# Designing a minibinder against a glutaredoxin

A cysteine in a surface loop, the first of the pair in the characteristic CxxC motif, marks this site on a glutaredoxin from Myxococcota. Tyrosines flank it, and neighboring loops lead to a helix bearing a phenylalanine and several charged side chains.

Target sequence: MKLALYKYDTCGYCARVLRTIRSMGLEDRIELRDVLRDPARREELFEARGRGTVPVLRIEDDAGAVRWMGESRDIVTWLETTFG

Starting binder, 94 residues: GKLKEEFEKILKDFKEKMKEKRKKMDELEKKNPKDAKKIKLIGEAMFSHANAFYEQEIEILKKGALDEKILKRVKRDASFFIENLEKTIEFFAN

In silico complex, binder last:
């Protein structure tokens, strides 16, 4: 399972997700993709979701199927349920 | 022609909305002394990147080498800044 979080450094809702990642020791399990500094990451997000709002968690299973999860509360709940 | 007119409309709308968002961020900073430093830092970062985007797209418009791919990109990036600034305002409004 591959995980990537689309975020930017000063994003308030992203900070909530990042705090959860840190508190659960998941830093090495989740790649960070900066949408403010890297236009290619904005393009990926927009193509997948039709909008560029963050945070978004990209979840790729072992079969290569990809799920895109928006909303910081949903992402936090998913992390806690999945790894808690 | 058609592409140029749409490109110009997107940039004009973007500039107007950035002025609106800056005004809202300034008001938010004043109303939230506890978070004022954070709000200022976030605004400086977002508006710096938004201005750089605007200046780059103005230069592309001046050169006149427009196509549908460039138009799609300017729509995408304009909406990115507008929507994420709105989410920031929402985050600190409570």
């Amino acid at each position: 399972m591959k995980l990537a979080l689309y975020k930017y450094d000063t994003c308030g809702y992203c900070a909530r997700v990042l705090r959860t990642i840190r508190s659960m020791g998941l830093e090495d399990r989740i790649e960070l993709r900066d949408v403010l500094r890297d236009p290619a990451r904005r393009e990926e997000l927009f193509e997948a979701r039709g909008r560029g709002t963050v945070p978004v968690l990209r979840i790729e299973d072992d079969a290569g199927a990809v799920r895109w999860m928006g909303e910081s509360r949903d992402i936090v709940t998913w992390l806690e349920t999945t790894f808690g | 022609g058609k592409l140029k007119e749409e490109f110009e409309k997107i940039l004009k709308d973007f500039k107007e909305k950035m002025k609106e968002k800056r005004k809202k961020m300034d008001e938010l900073e004043k109303k939230n002394p506890k978070d004022a430093k954070k709000i200022k830092l976030i605004g400086e970062a977002m508006f710096s990147h938004a201005n750089a985007f605007y200046e780059q797209e103005i230069e592309i418009l001046k050169k006149g080498a427009l196509d549908e791919k460039i138009l799609k990109r300017v729509k995408r990036d304009a909406s990115f800044f507008i929507e994420n600034l709105e989410k920031t305002i929402e985050f600190f409004a409570n």

None of these binders has been made or assayed, so every structure and every effect on binding is a computational prediction.

The binder engages through two helices. From helix 2, I42, M46 and H49 meet the target's T10, Y8 and L36. Helix 3 runs from the target's R42, E43 and F46, past its G52–V54 loop, to Y8 and Y13 near the cysteine, C11. Each candidate is built on the baseline, the best design so far, and compared with it.

## Beside the target's Y13

The first candidate changes E to R at position 90, and predicted affinity is lower. The helix 3 glutamate only grazes the target's Y13, and arginine finds no lasting partner. These contacts do little to explain the loss, and the substitution is dropped.

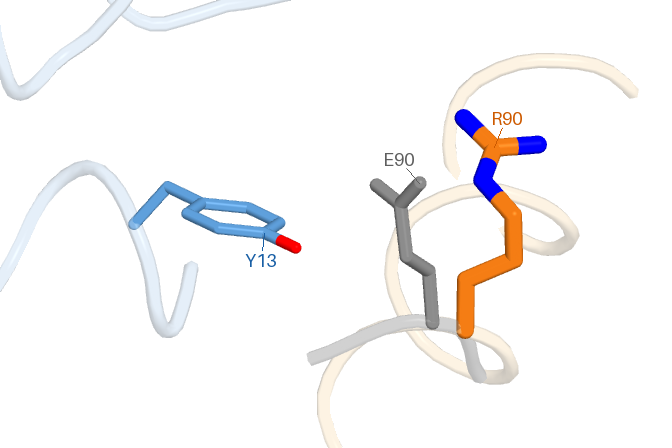
E to R at position 90 near the target's Y13, with the old side chain gray, the new one orange and target residues blue. The close-ups each come from a single predicted structure, whose polar contacts are dashed; the text goes by what most predictions agree on, which may be fewer bonds.

With K to Q at position 87, predicted affinity is higher. Lysine lies against the target's Y13 and T53. Glutamine keeps the Y13 contact and hydrogen-bonds to the backbone of target V54, while the binder's K72 gains a salt bridge to target E47. A neutral amide probably suits the exposed loop backbone better than a charge does. Q87 enters the baseline.

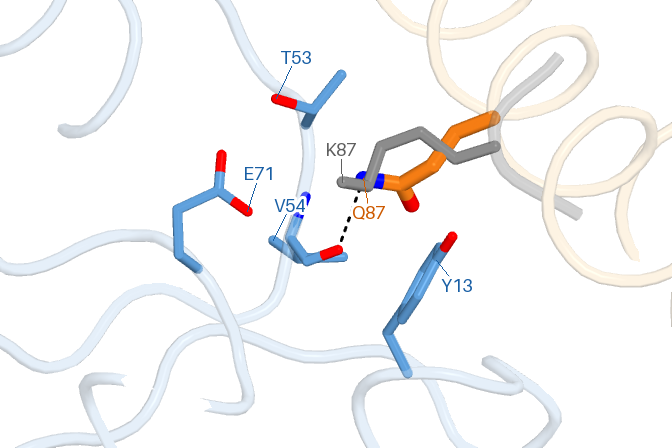
K to Q at position 87, with the target's Y13, T53, V54 and E71.

## The middle of helix 3 and its flanks

Changing F to Y at position 80 lowers predicted affinity sharply. Both rings touch the target's V35, L36, R42, F46 and G52, and tyrosine adds a hydrogen bond to the G52 backbone. However, the binder shifts, losing the K72 salt bridge and bringing its R76 near the like-charged target R42. The hydroxyl apparently fits only at a cost to the rest of the interface, so F80 stays.

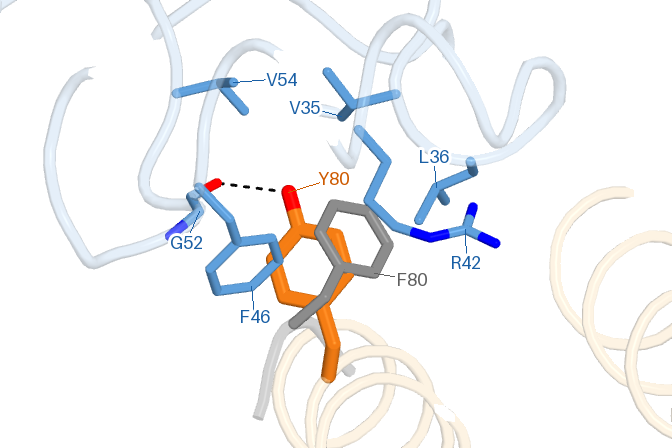
F to Y at position 80 among the target's V35, L36, R42, F46, G52 and V54.

The next candidate combines A to Q at position 45, E to K at 83, T to N at 88 and F to N at 91; predicted affinity is much lower. Binder N88 preserves the hydrogen bond to target Y8, but N91 gives up the ring's contact with target G12 and Y13 for a brush with G12. Binder Q45 remains peripheral, K83 has no stable partner, and the pose moves. No single substitution can be blamed, and none is kept.

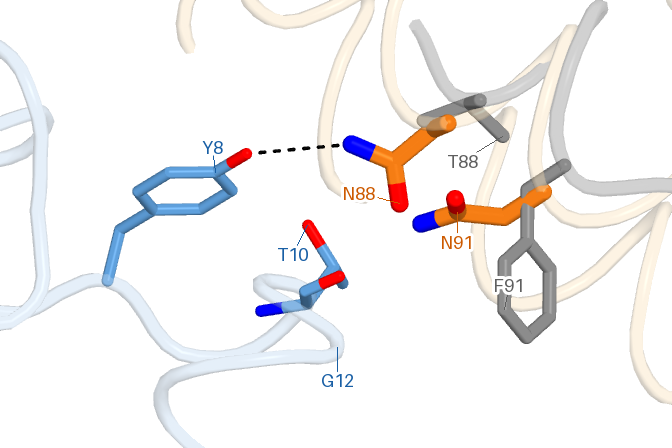
F to N at position 91 and T to N at 88 by the target's Y8, T10 and G12, with the old binder overlaid on the new pose.

R to E at position 76, F to Y at 80, E to Q at 83 and Q to M at 87 together give far lower predicted affinity. The complex cannot be modelled reliably, leaving no new contacts to read. The rejected set repeats the unfavorable tyrosine and puts an acid where arginine paired with target E43, which may add repulsion.

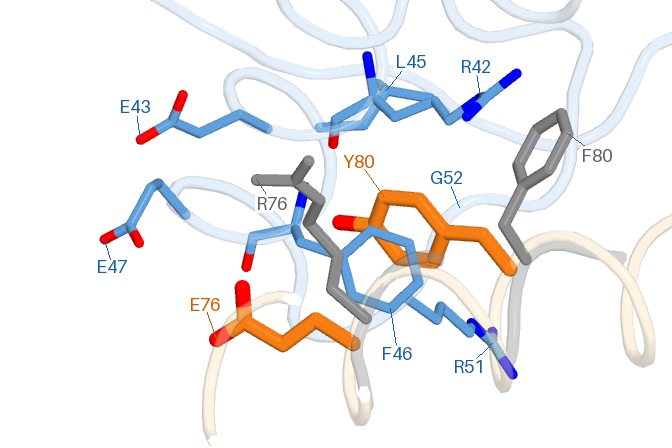
F to Y at position 80 and R to E at 76, overlaid on the baseline pose near the target's R42, E43, F46 and G52.

On its own, E to K at position 83 brings a large drop in predicted affinity. Glutamate lightly touches the target's F46, R51, G52 and T53, whereas lysine holds none of them steadily, and the binder's K72 salt bridge disappears. A positive charge near target R51 is a plausible cause. The baseline stands.

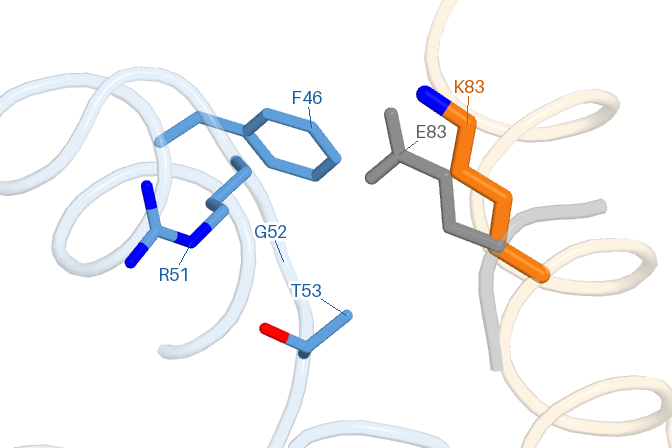
E to K at position 83 beside the target's F46, R51, G52 and T53.

Substituting R to I at position 76 makes predicted affinity higher. Isoleucine forfeits the salt bridge to target E43 but still rests against E43 and F46. The binder's E83 also settles against target R51 and hydrogen-bonds to the G52 backbone. Nonpolar contact with the F46 ring seems to serve better here than an exposed ion pair, and I76 is carried forward.

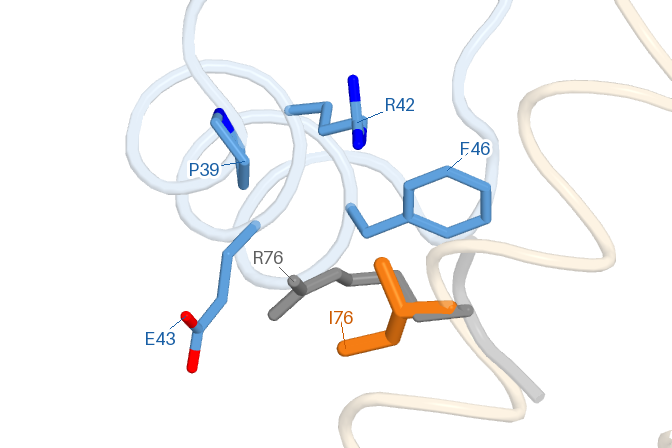
R to I at position 76, facing the target's P39, R42, E43 and F46.

A candidate with R to E at position 73, F to W at 80, N to R at 84 and F to L at 91 has much lower predicted affinity. No dependable binding arrangement emerges. Larger side chains at 80 and 84 may crowd the target's G52 loop, where binder N84 had bonded to the backbone, but the effects cannot be separated. All are discarded.

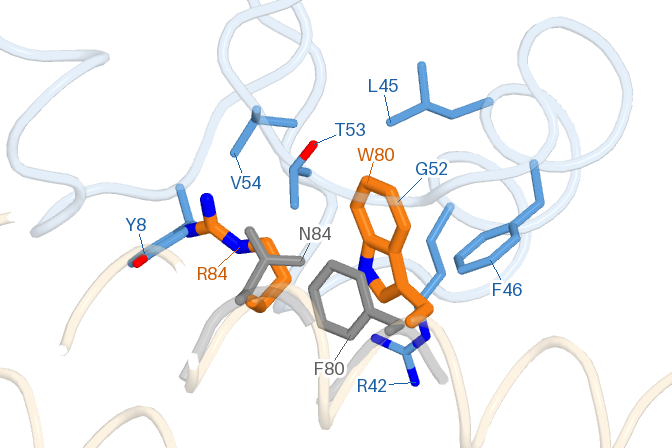
F to W at position 80 and N to R at 84, overlaid on the baseline pose by the target's Y8, R42, F46 and G52–V54.

## Around the target's cysteine loop

On helix 2, I to V at position 42 raises predicted affinity. Both branched side chains sit against target T10, and the binder's F91 now reaches target R16. The shorter residue may let the helices seat more comfortably, although the contacts barely account for the gain. V42 joins the baseline.

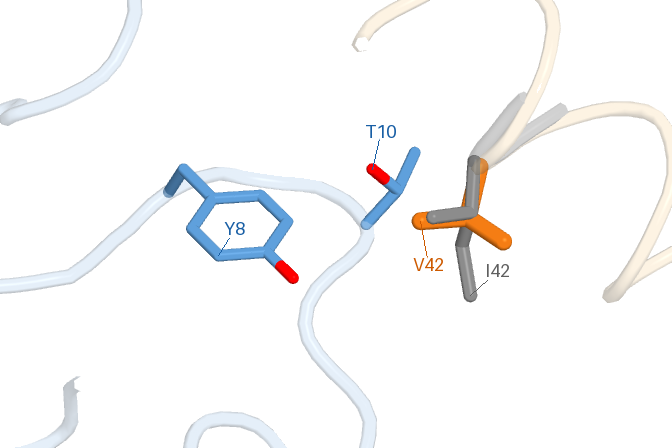
I to V at position 42 next to the target's Y8 and T10.

Combining L to A at position 41, R to Q at 73, E to Q at 83 and T to E at 88 gives higher predicted affinity. Binder E88 retains threonine's hydrogen bond to target Y8, nestles against Y8 and C11, and bonds to the G12 backbone. Binder Q83 trades target R51 for F46 while holding the G52 backbone. Binder A41 stays marginal, and Q73 loosens its contact with target E43. The gain belongs to the whole set, which becomes the baseline.

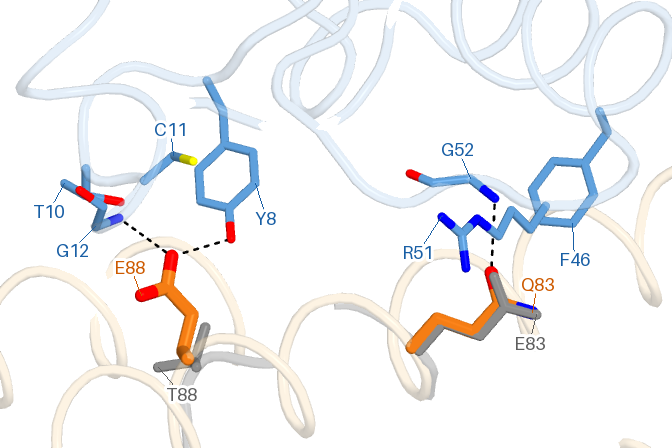
E to Q at position 83 and T to E at 88, with the target's Y8, C11, G12, F46, R51 and G52.

After E to L at position 88, predicted affinity is lower. Leucine merely skims the target's Y8 and T10 and cannot form glutamate's hydrogen bonds to Y8 and G12. This suggests a need for a polar partner here, and E88 remains.

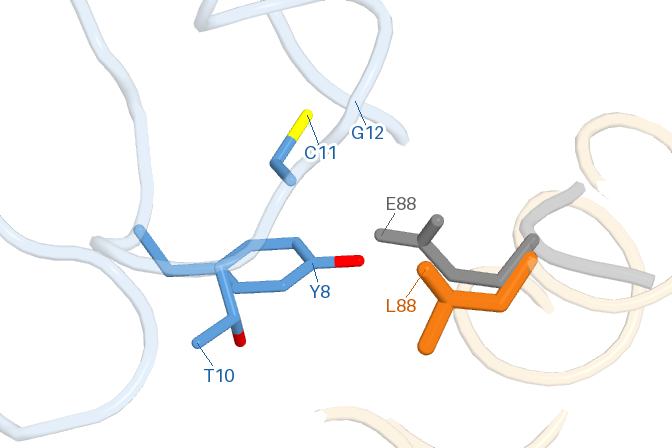
E to L at position 88 by the target's Y8, T10, C11 and G12.

F to S at position 91 also lowers predicted affinity. Serine still meets target Y13 but not G12, and binder E88 loses its contacts with target C11 and G12. Glycine leaves room for a broad ring, which may in turn steady the nearby glutamate. F91 is retained.

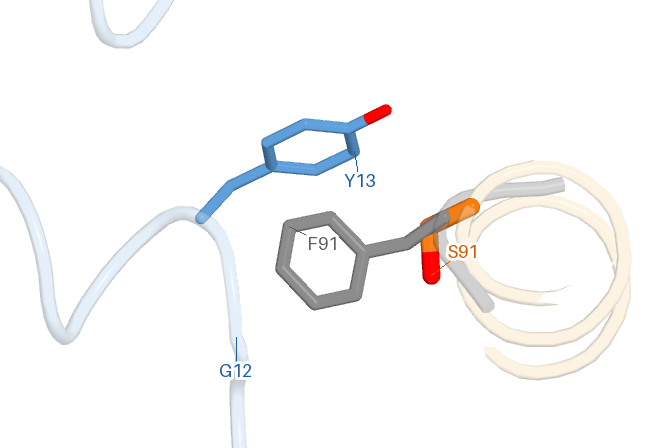
F to S at position 91 beside the target's G12 and Y13.

For E to S at position 88, predicted affinity is essentially unchanged. Serine keeps only the hydrogen bond to target Y8. Read alongside leucine, this implies that the Y8 bond matters more than glutamate's additional contacts or its charge. The baseline keeps E88.

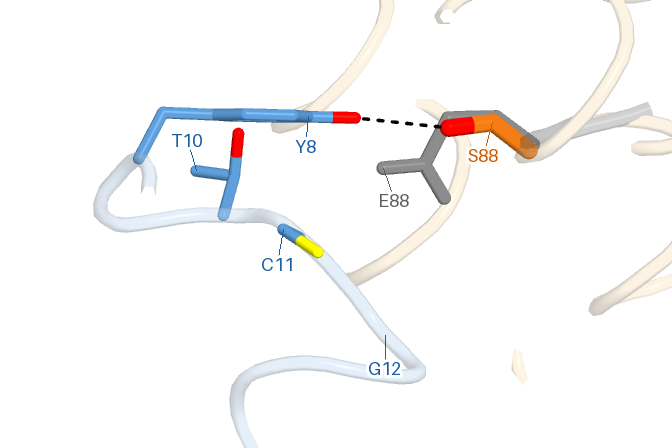
E to S at position 88 near the target's Y8, T10, C11 and G12.

## Along the binding face

D to P at position 77, S to I at 79, N to S at 84 and E to P at 88 together send predicted affinity far lower. Binder I79 still touches target F46, but the other substitutions remove the salt bridge to target R42 and the hydrogen bonds to Y8, G12, G52 and V54. Prolines may also distort helix 3. The set is rejected.

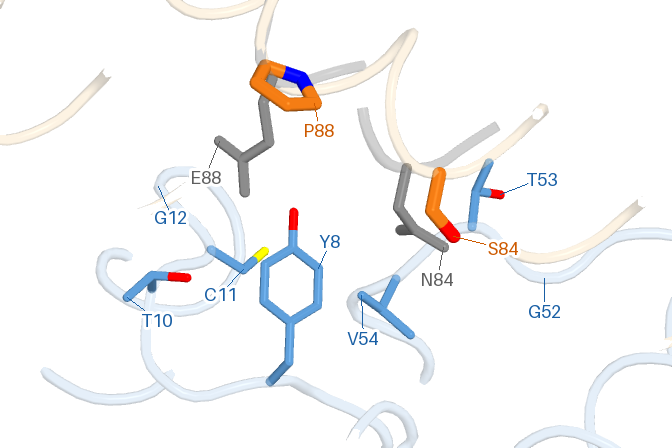
N to S at position 84 and E to P at 88, with the target's Y8, T10–G12 and G52–V54.

With V to Q at position 42, A to Y at 45, I to N at 76 and Q to Y at 87, predicted affinity falls steeply. Binder Q42 keeps target T10, and Y45 spreads over target D9, T10 and L36. Yet binder N76 retains only target F46, and Y87 lacks the bond to the V54 backbone. The added surface evidently fails to compensate, and nothing is adopted.

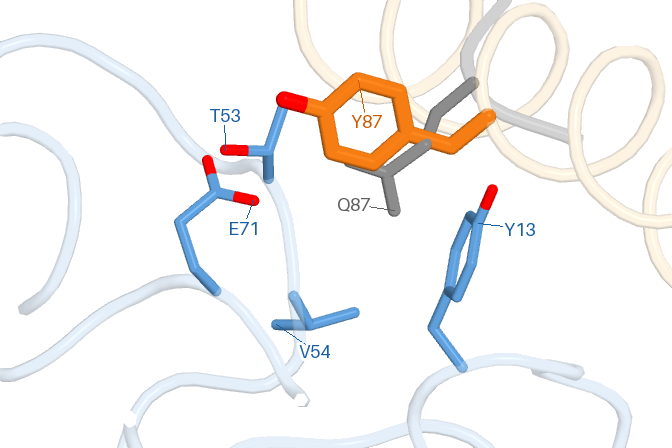
Q to Y at position 87 by the target's Y13, T53, V54 and E71.

E to K at position 88 makes predicted affinity much lower. No trustworthy pose is obtained, so any explanation is tentative. A long, positive side chain may be ill suited to the spot where glutamate accepts a hydrogen bond from the target's G12 backbone. E88 stays.

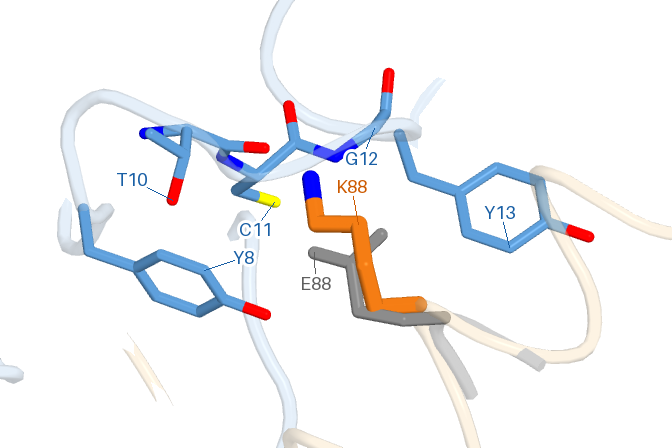
E to K at position 88, overlaid on the baseline pose near the target's Y8 and T10–Y13.

Another candidate carries I to L at position 76, Q to N at 87, E to Q at 88 and F to W at 91, and its predicted affinity is far lower. Binder L76 keeps isoleucine's partners, Q88 still bonds to target Y8, and W91 adds target R16. However, the shorter N87 misses the target's V54 backbone, and Q88 loses C11 and G12. Even conservative substitutions can be costly together, and these are dropped.

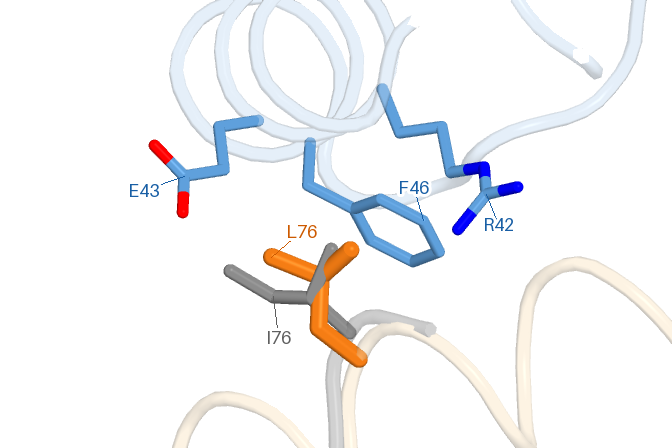
I to L at position 76 against the target's R42, E43 and F46.

K to R at position 72, D to T at 77, E to Q at 90 and F to R at 91 yield lower predicted affinity. Binder R72 preserves the salt bridge to target E47, and R91 still covers target G12 and Y13. Binder T77 loses the salt bridge to target R42, a possible contributor, while Q90 drifts from Y13. The baseline is unchanged.

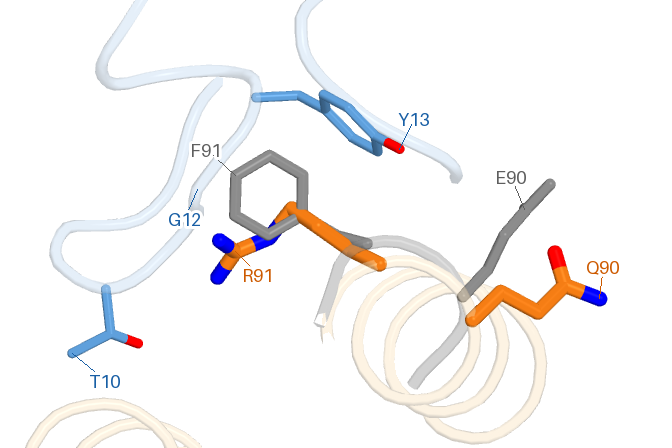
F to R at position 91 and E to Q at 90, near the target's T10, G12 and Y13.

## The complete interface

The best design carries A41, V42, Q73, I76, Q83, Q87 and E88. Its predicted affinity is far higher than that of the starting binder, and its interface is modelled with confidence.

Final sequence: GKLKEEFEKILKDFKEKMKEKRKKMDELEKKNPKDAKKIKAVGEAMFSHANAFYEQEIEILKKGALDEKILKQVKIDASFFIQNLEQEIEFFAN

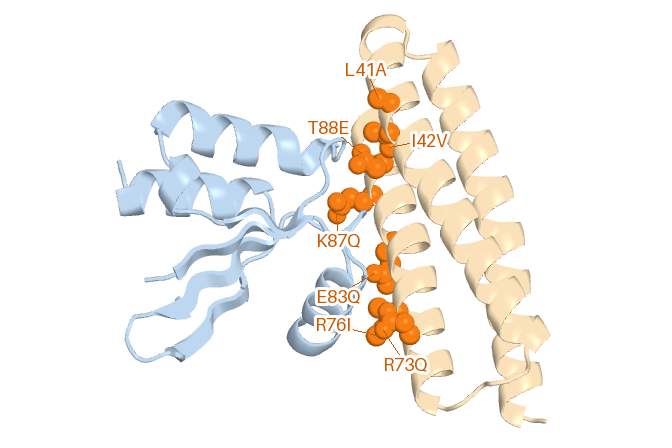
The final complex, with the target pale blue, the binder pale orange and the side chains that differ from the start as orange spheres.

The predictions favor nonpolar anchors along helix 3: isoleucine at binder position 76 against target F46, phenylalanine at 80 against V35, L36 and R42, and phenylalanine at 91 over G12 and Y13. On helix 2, valine at 42 suits target T10, while M46 and H49, never varied, cover target L36.

Between the anchors, the favored design uses neutral amides at 83, 84 and 87 to bond to the backbone of target G52 and V54, with the clearest evidence for glutamine at 87. Position 88 does best with a hydrogen-bond partner for target Y8, such as glutamate or serine. Binder K72 and D77 pair with target E47 and R42, though neither is tested alone.

The predictions argue against tyrosine at 80, lysine at 83 or 88, leucine at 88, arginine at 90 and serine at 91. They favor an added contact only when the rest of the binder stays well seated.